Improving a nanobody against an AAA family ATPase, one round of mutations at a time

The target is an AAA family ATPase from Propionivibrio; the sequence shown may be one domain of it.

Target sequence: MTVITISREFGSGGDLLAEKVAHALGYHLVDKAFVSAVLGQYGLSEFDSEYEKQPGFWEGFDTEKAARRDTMVRMLNQVVRAVARHGNVVILGRSGYAILAGLADVLHVRLQAPLDDRIELVRYEMSLSLIEARALVEEKDKVRKAFIESFYRVPWESSHAFDIALNTSRISVDVASDWVVQAARLPACNLDVKMTTRQLEIDAVMQQAVSEKLRCPTEHT
Starting nanobody sequence: QVQLVESGGGLVQAGGSLRLSCAASESISSFYFMGWFRQAPGPEREFVATIDFVIDTKYYRNSVKGRFTISRDNAKNTVYLQMNNMKPEDTAVYYCAASNNIRGFYLAEVDYWGQGTQVTVSS

Backbone model:
């Protein structure tokens, strides 16, 4: 049973990689929409907009704001752990590599590319000016970096946290997908393993919410 | 430079309880993982329990789950292992361990070890 986390710089092709890997393995893709839906059941539907839209949100000092922030992060961690406990999932972003750190049945993947290459991809795909595309790429990465480093104390730009790190301006997403799938299928990858997703203790309400969402990928037979 | 000091080992009868302590020479919240390995007569140390300090999650070896509880006191820079309903197969030298490595709480990835404390469970 295998779990794959995909971390990526904005505009590096990570979304497409996650889709291809999930399809090739027959795994569920757990993305922003999935996590948002589960958090919405707990009254935390605002989390994604604050996570992605407001630079410095995580630097707030207000006691009430800090308590809400801590609740949001704890709930994010529980959602990610619950989907990992279920297994056969590809987790796109959502701090998956930090939350599931050290679990021997989890493959941690990072995609990156030179800033200029990512700006050009975003410029093309979103029909933006160069200035707009640069601002968007830099802001998205800044927000992701601030969140990870504030709550998980992991260097955002370091490859040391990952089993595979790929430069997608040099390695096509198709080739990267094949390599990730091959790595996910390797037997005996972690010979001294004692920590796995099978040992995660999940709140029963959270387990039910996640299991219902994962039972039917399209919500029909 | 980082020092880990275990205490609380000893002799206990089967079904009994012991509590191990591990005091760190610096803030335990600076580590990614801290916890316990044990070594019976045999080839290697085996994982017992750990805390992931970043997401505040606990992990247990399956054979001790439900019997052992890991906990911490940040103010005292100390991690505890409460061992209940002990069995003869729990007899081992128990080692406190800490890791600054996000790669996990594996034998090969431990950065700091304690000296070990003997735990003996008599039948």
């Amino acid at each position: 049973m295998t779990v794959i986390t995909i971390s990526r710089e904005f505009g590096s092709g990570g979304d497409l990689l996650a889709e291809k890997v999930a399809h090739a393995l027959g795994y569920h893709l757990v993305d922003k929409a999935f996590v948002s839906a589960v958090l919405g059941q707990y009254g935390l539907s605002e989390f994604d907009s604050e996570y992605e839209k407001q630079p410095g949100f995580w630097e707030g000092f207000d006691t009430e704001k800090a308590a809400r922030r801590d609740t949001m992060v704890r709930m994010l961690n529980q959602v990610v752990r619950a989907v990992a406990r279920h297994g056969n999932v590809v987790i796109l972003g959502r701090s998956g590599y930090a939350i599931l750190a050290g679990l021997a049945d989890v493959l941690h993947v990072r995609l990156q590319a030179p800033l200029d290459d990512r700006i050009e991809l975003v410029r093309y795909e979103m029909s933006l000016s160069l200035i707009e595309a640069r601002a968007l790429v830099e802001e998205k990465d800044k927000v992701r970096k601030a969140f990870i480093e504030s709550f998980y104390r992991v260097p955002w730009e370091s490859s040391h946290a990952f089993d595979i790190a790929l430069n997608t301006s040099r390695i096509s997403v198709d080739v990267a997908s094949d390599w990730v799938v091959q790595a996910a299928r390797l037997p005996a990858c972690n010979l001294d393993v004692k920590m796995t997703t099978r040992q995660l203790e999940i709140d029963a309400v959270m387990q039910q919410a996640v299991s219902e969402k994962l039972r039917c990928p399209t919500e029909h037979t | 430079q980082v020092q880990l000091v275990e205490s609380g080992g000893g002799l206990v009868q089967a079904g009994g309880s012991l509590r191990l302590s591990c005091a760190a020479s610096e803030s335990i919240s600076s580590f990614y993982f801290m916890g316990w390995f044990r070594q019976a007569p045999g080839p290697e140390r085996e994982f017992v329990a750990t805390i992931d300090f970043v997401i505040d999650t606990k992990y247990y070896r399956n054979s001790v789950k439900g019997r052992f509880t890991i906990s911490r006191d940040n103010a005292k820079n100390t991690v505890y292992l409460q061992m209940n309903n002990m069995k003869p197969e729990d007899t081992a030298v128990y080692y406190c361990a800490a890791s600054n490595n996000i790669r996990g709480f594996y034998l090969a990835e431990v950065d700091y070890w304690g000296q070990g404390t003997q735990v003996t469970v008599s039948s």

Both chains are numbered sequentially from their first residue. Structures and outcomes alike are computed, not measured: each change in binding reflects how a structure prediction model rates the variant's interface. Whether any of these designs really binds is unknown.

The site on the target combines a greasy surface (A98, I99, A101, L103, M195) with charged residues (R81, R153, E201) and exposed backbone. In the starting model, the nanobody's CDR1 sits by target R153, with S29 and F31 bonding through their backbones and Y32 through its side chain. In CDR2, I55 packs against target N77, I99 and Y152, while Y59 covers L103, M195 and L200. In CDR3, I102 fits among A101, V154 and A161, and the side chain of Y106 hydrogen-bonds to the backbone of G102 and A104.

Each mutant below is compared with the incumbent, the best design so far. A mutant that is predicted to bind better becomes the next incumbent; otherwise the incumbent stays.

1. F31->D + T57->Y + R103->F is predicted to be highly damaging, so the incumbent stays. In the incumbent, F31 in CDR1 bonds to target R153 through its backbone, T57 in CDR2 packs on R81, and R103 in CDR3 only brushes G102, H160 and F162. The model cannot place the mutant with confidence, so there are no new contacts to compare. Bulk may be part of the problem, since two of the three new side chains are much larger or more rigid, but the mutations are not separated.

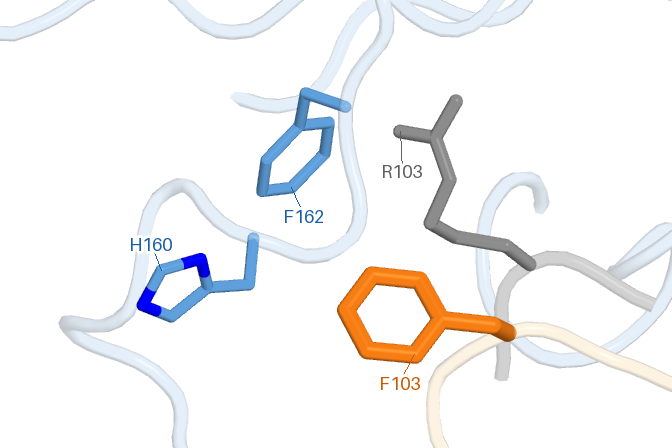
R103->F near target H160 and F162, with the old side chain gray, the new one orange and the target blue, the mutant laid onto the earlier pose. Here and below, any dashes link polar atoms that lie close in one sampled model; only those that persist from model to model count as bonds in the text.

2. F31->D + I55->L is a far poorer predicted binder, and the incumbent is kept. I55, in CDR2, packs on target N77, I99 and Y152; leucine is equally greasy but branches differently, which may spoil a close fit. F31 touches R153 only through its backbone, so the contacts do not show what its side chain contributes. Again no reliable pose emerges, and the blame cannot be divided.

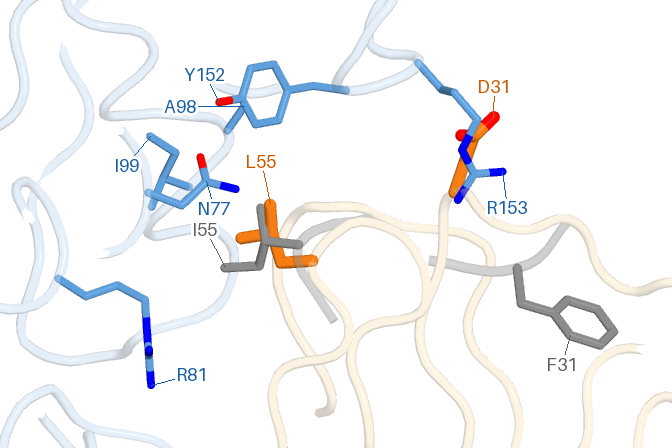
I55->L and F31->D, laid onto the earlier pose, with target N77, R81, A98, I99, Y152 and R153.

3. F53->H + I102->D is strongly disfavored by the calculation; the incumbent stands. F53, in CDR2, makes only marginal contact with target R153. I102, in CDR3, is packed against A101, V154 and A161. Aspartate is short and charged, so it probably cannot replace that greasy contact. The mutant's placement is too uncertain to read.

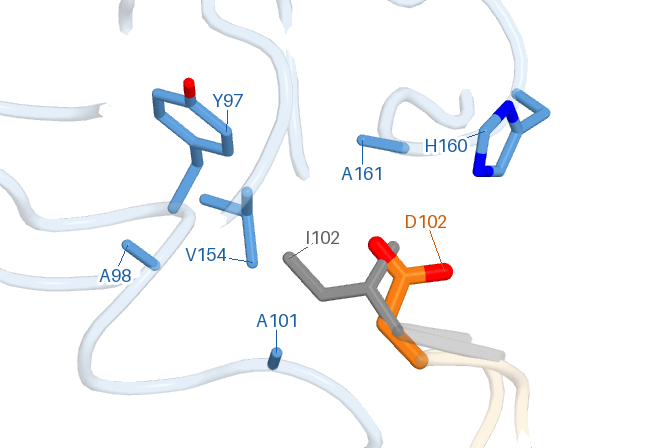
I102->D, with target Y97, A98, A101, V154, H160 and A161.

4. F31->I + A108->G is predicted to be tolerated, with binding about unchanged, so the incumbent remains. I31 keeps the backbone hydrogen bond to target R153, as expected of a bond that does not use the side chain. A108, in CDR3, has no lasting target contact before or after. Elsewhere, I55 no longer packs on N77 and K65 loses its salt bridge with E201, apparently at little net cost.

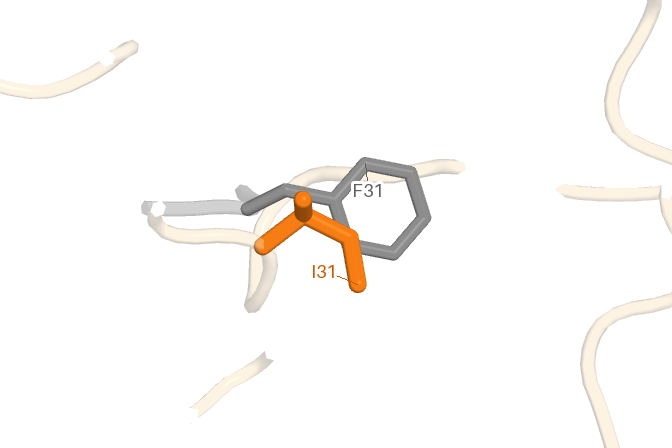
F31->I in CDR1, where no target residue is close enough to be drawn.

5. F31->V + I55->L gives much weaker predicted binding, and the incumbent is retained. Valine at 31 is close in character to the tolerated isoleucine, which draws suspicion to I55->L, present in both failures at that position. The suspicion is unproven: the two mutations come together, and the model offers no dependable pose.

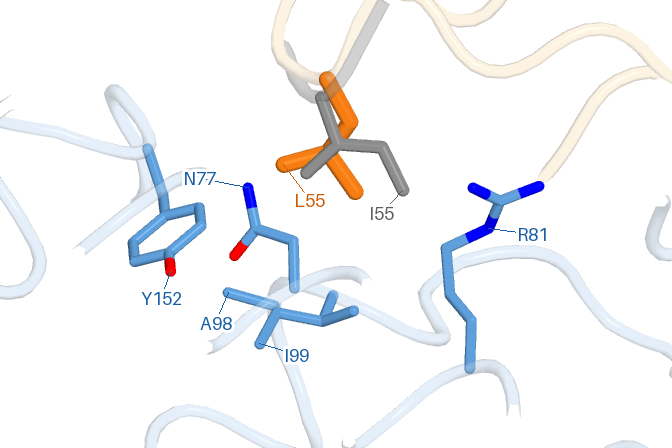
I55->L, with target N77, R81, A98, I99 and Y152.

6. I102->D + F105->Y is predicted to be severely damaging, leaving the incumbent in place. F105, in CDR3, barely reaches target M195, and tyrosine preserves its ring. I102 has more to lose: its packing on A101, V154 and A161 is greasy, and aspartate is a poor substitute. That makes I102->D the likelier cause, though the pose is unresolved and neither mutation is tested alone.

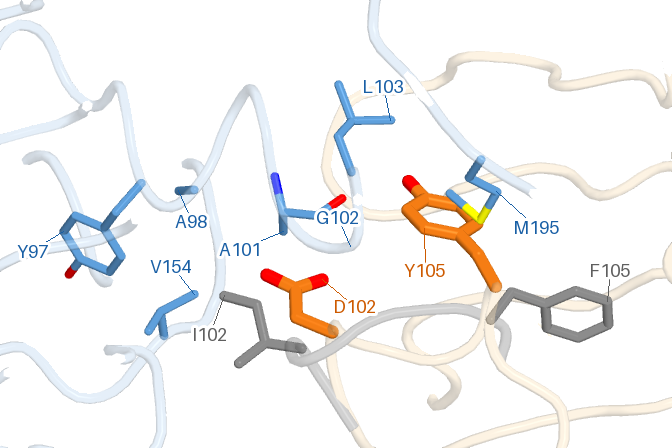
I102->D and F105->Y, laid onto the earlier pose, with target Y97, A98, A101, G102, L103, V154 and M195.

7. S30->W + Y32->D is a far poorer predicted binder, so the incumbent holds. In CDR1, S30 lies at the edge of target R153, while Y32 packs on R153 and hydrogen-bonds to its backbone. An acid beside an arginine might look attractive, yet it has no ring to lay against the surface, and that loss may matter more. The large tryptophan next door could also contribute; no trustworthy pose settles it.

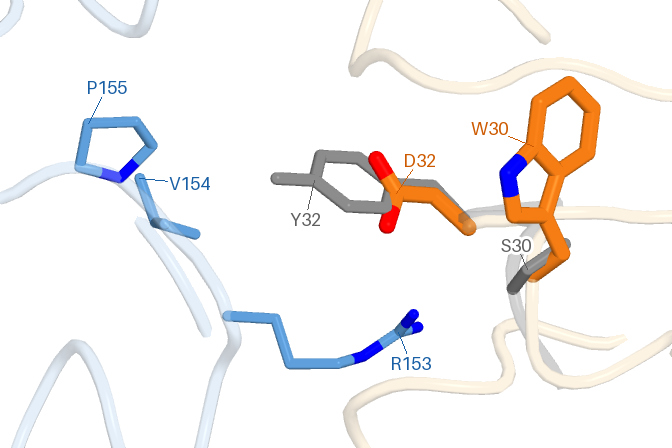
Y32->D and S30->W, laid onto the earlier pose, with target R153, V154 and P155.

8. Y32->F + I102->R + L107->R is predicted to be advantageous and becomes the new incumbent. F32 gives up the hydrogen bond to R153 but packs on R153 and V154. R102 still packs on A101 and V154, and its side chain now hydrogen-bonds to the backbone of A98; its length probably lets it do both. R107, in CDR3, has no steady target contact. The framework also moves closer, with E44 bonding to N190 and E46 packing on V193, while Y106 loses its bond to G102. The gain belongs to the set, not to any one mutation.

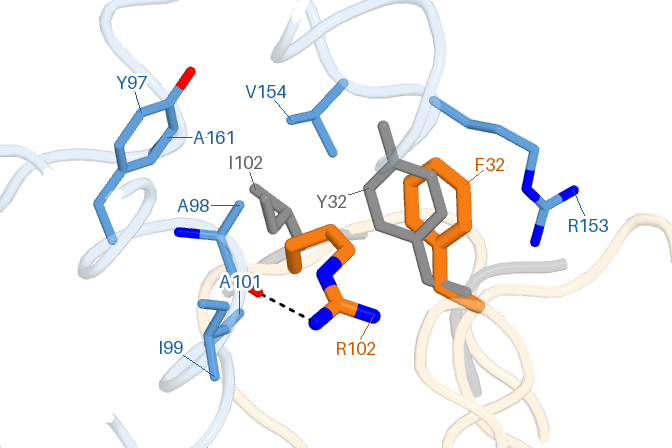
I102->R and Y32->F, with target Y97, A98, I99, A101, R153, V154 and A161.

9. F32->L + G104->L greatly reduces predicted binding, and the incumbent carries on. L32 still packs on target R153 but no longer on V154, perhaps because it lacks the flat ring. G104, in CDR3, had only grazed G102, and L104 touches nothing steadily. F105 gains packing on G102 and L103, but F33 leaves M195, and the framework contacts of E44 and E46 with N190 and V193 disappear.

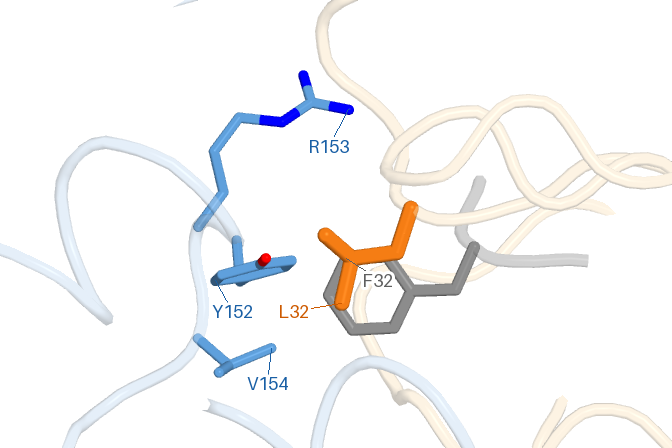
F32->L, with target Y152, R153 and V154.

10. T57->W + G104->D is strongly disfavored by the calculation; the incumbent is unchanged. T57 both packs on target R81 and hydrogen-bonds to it, whereas W57 only packs. Tryptophan's size may disturb its surroundings: T50 loses M195 and Y59 loses Q199. D104 makes no steady contact, so its share of the damage is unclear.

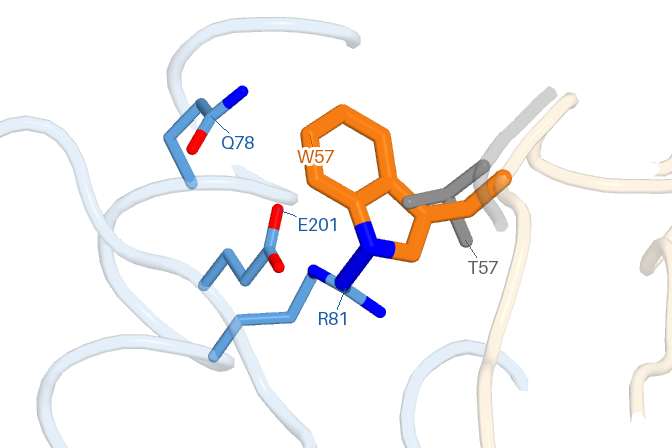
T57->W, with target Q78, R81 and E201.

11. F33->Y + V54->Q + Y59->F is predicted to be highly damaging, and the incumbent stays. F33, in CDR1, packs on target A101, G102 and M195; V54, in CDR2, packs on Y152; Y59 packs on L103, M195, Q199 and L200 and hydrogen-bonds to R81. Replacing greasy V54 with polar glutamine is the largest change in character, and may cost packing. With no confident pose, that remains a guess.

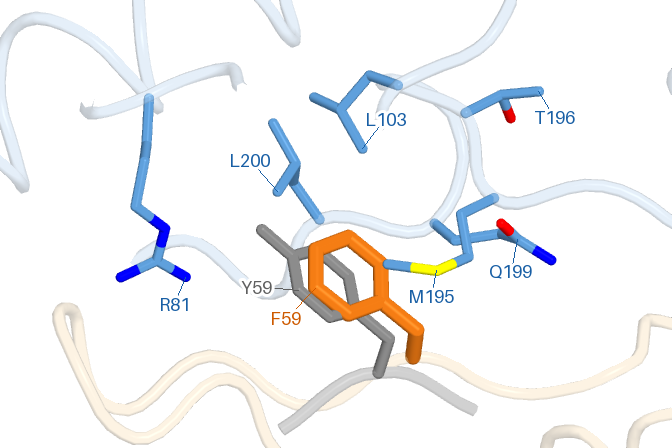
Y59->F, with target R81, L103, M195, T196, Q199 and L200.

12. Y59->V + Y106->K is a better predicted binder and takes over as the incumbent. V59 keeps its packing on M195, Q199 and L200 but gives up L103 and the bond to R81. In CDR3, Y106 had packed on target K194; K106 instead forms a salt bridge with target D163 and a side-chain hydrogen bond to the backbone of target V106. Pairing opposite charges is a plausible source of the gain, though V59 arrives at the same time. K65 also gains contact with Q199.

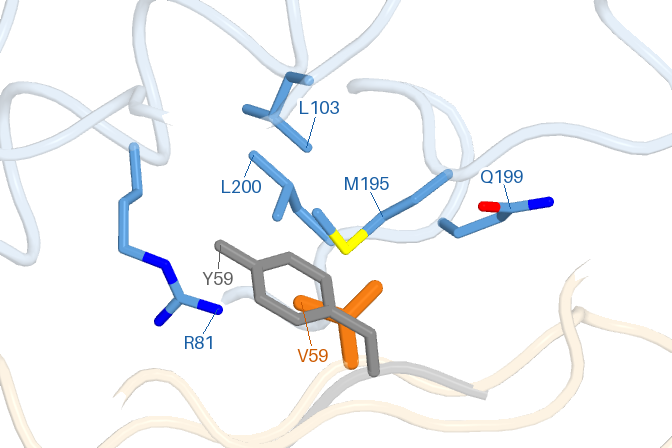
Y59->V, with target R81, L103, M195, Q199 and L200.

13. F32->H + V59->Y + R103->N gives far weaker predicted binding, so the incumbent is kept. Y59 regains L103, and T57 regains its bond to R81, yet this does not rescue the mutant. H32 only skims Y152 and R153. N103 loses R103's packing on H160 and A161 and its side-chain bond to the backbone of H160, probably because asparagine is shorter. The framework contacts of E44 and E46 go too.

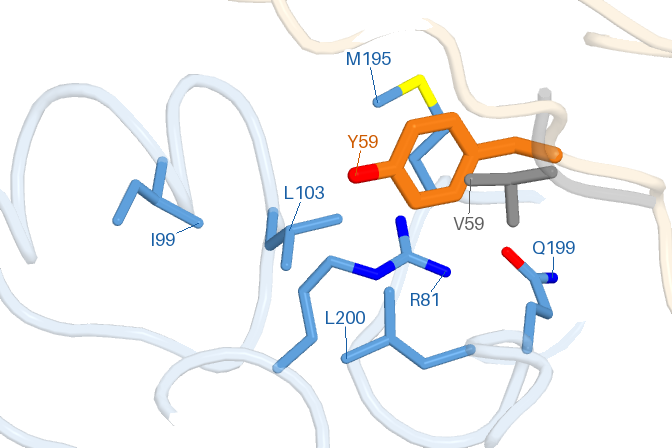
V59->Y, with target R81, I99, L103, M195, Q199 and L200.

14. F33->Q + V59->S is predicted to be severely damaging; the incumbent survives. F33 packs on target A101, and V59 on M195, Q199 and L200. Both mutations replace a greasy side chain with a polar one, which likely weakens packing. The model finds no firm pose, and the two effects cannot be separated.

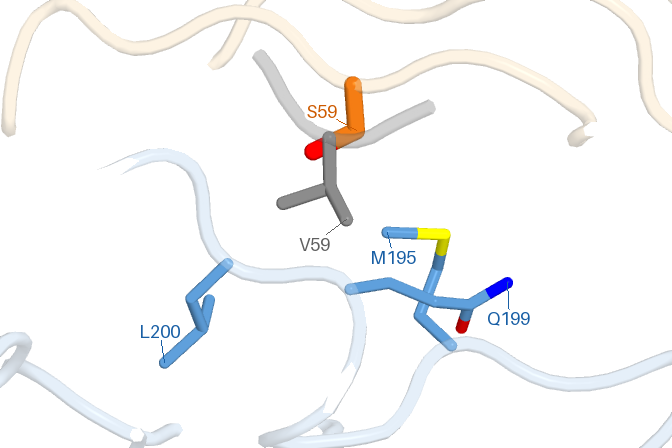
V59->S, with target M195, Q199 and L200.

15. F53->D + R103->Q is a much poorer predicted binder, and the incumbent remains. F53 has no steady target contact, so its contacts do not explain a loss there. R103 packs on H160 and A161 and bonds to the backbone of H160; glutamine is shorter and uncharged, but can still hydrogen-bond. The pose is unreliable, leaving the cause open.

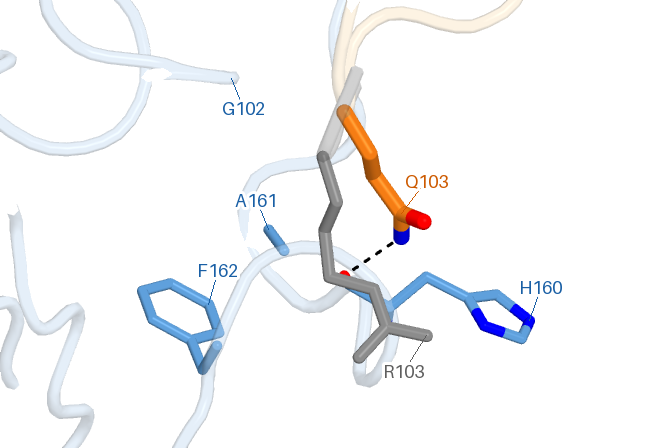
R103->Q, with target G102, H160, A161 and F162.

16. V54->I + R103->G is heavily disfavored by the calculation, and the incumbent stays put. V54->I is a small, greasy-for-greasy change where V54 packs on target Y152. Glycine has no side chain to replace R103's contacts with H160 and A161, so it is the likelier culprit, but no clear pose confirms this.

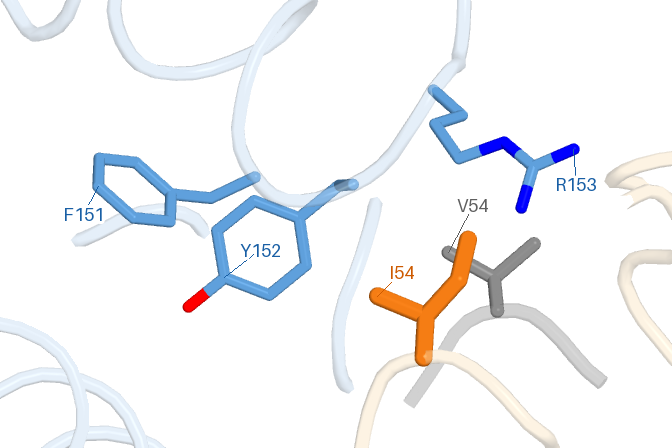
V54->I, with target F151, Y152 and R153.

17. F32->Y + R103->Q improves predicted binding and becomes the incumbent. Y32 recovers the side-chain hydrogen bond to the backbone of target R153 while still packing on R153 and V154. Q103 moves its hydrogen bond to the backbone of A161 and packs there. K106 adds packing on L103 and A104. Tyrosine's combination of ring and hydroxyl plausibly helps, but the two mutations share the credit. Because R103->Q also appears in mutant 15, it is not damaging in every context, which shifts suspicion there toward F53->D.

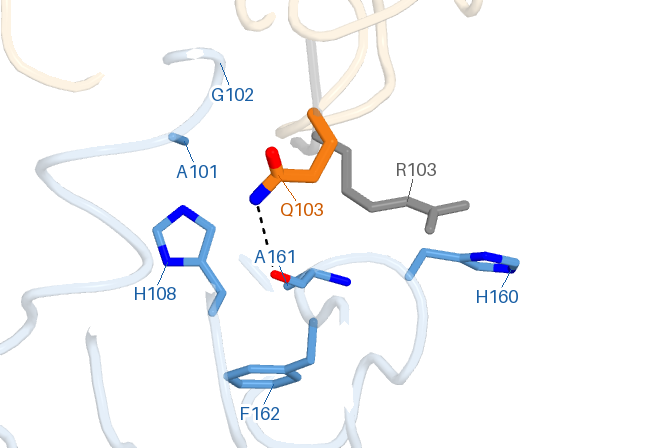
R103->Q, with target A101, G102, H108, H160, A161 and F162.

The last incumbent is the best design overall, with predicted binding far stronger than the start. It carries Y59->V + I102->R + R103->Q + Y106->K + L107->R; position 32 is tyrosine again.

Final nanobody sequence: QVQLVESGGGLVQAGGSLRLSCAASESISSFYFMGWFRQAPGPEREFVATIDFVIDTKVYRNSVKGRFTISRDNAKNTVYLQMNNMKPEDTAVYYCAASNNRQGFKRAEVDYWGQGTQVTVSS

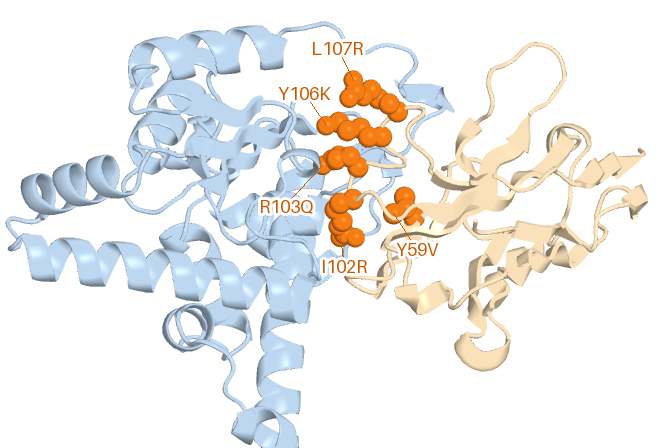
The whole final complex, with the target pale blue, the nanobody pale orange and the side chains that differ from the start shown as orange spheres.

What does this target want from a binder? The predictions favor an aromatic ring at 32, ideally tyrosine, against target R153 and V154; aspartate, leucine and histidine all appear in failed mutants. Position 31 bonds through its backbone, and isoleucine is tolerated there. In CDR2, the predictions favor keeping I55 and V54 against I99 and Y152, and a small threonine at 57 beside R81, where both bulky aromatics tried appear in failures. At 59, valine's compact greasy surface suits M195 and Q199 in the best design, while serine fares badly in company.

In CDR3, the best design uses long side chains that can reach polar partners: R102 to the backbone of A98, Q103 to that of A161, and K106 to D163. F33 is best left alone on present evidence, since tyrosine and glutamine there both belong to failed sets. Be wary of aspartate: at 31, 32, 53, 102 and 104, every mutant carrying it is predicted to bind far worse. Almost all these lessons come from combined mutations, so they are leads to test singly, not settled rules.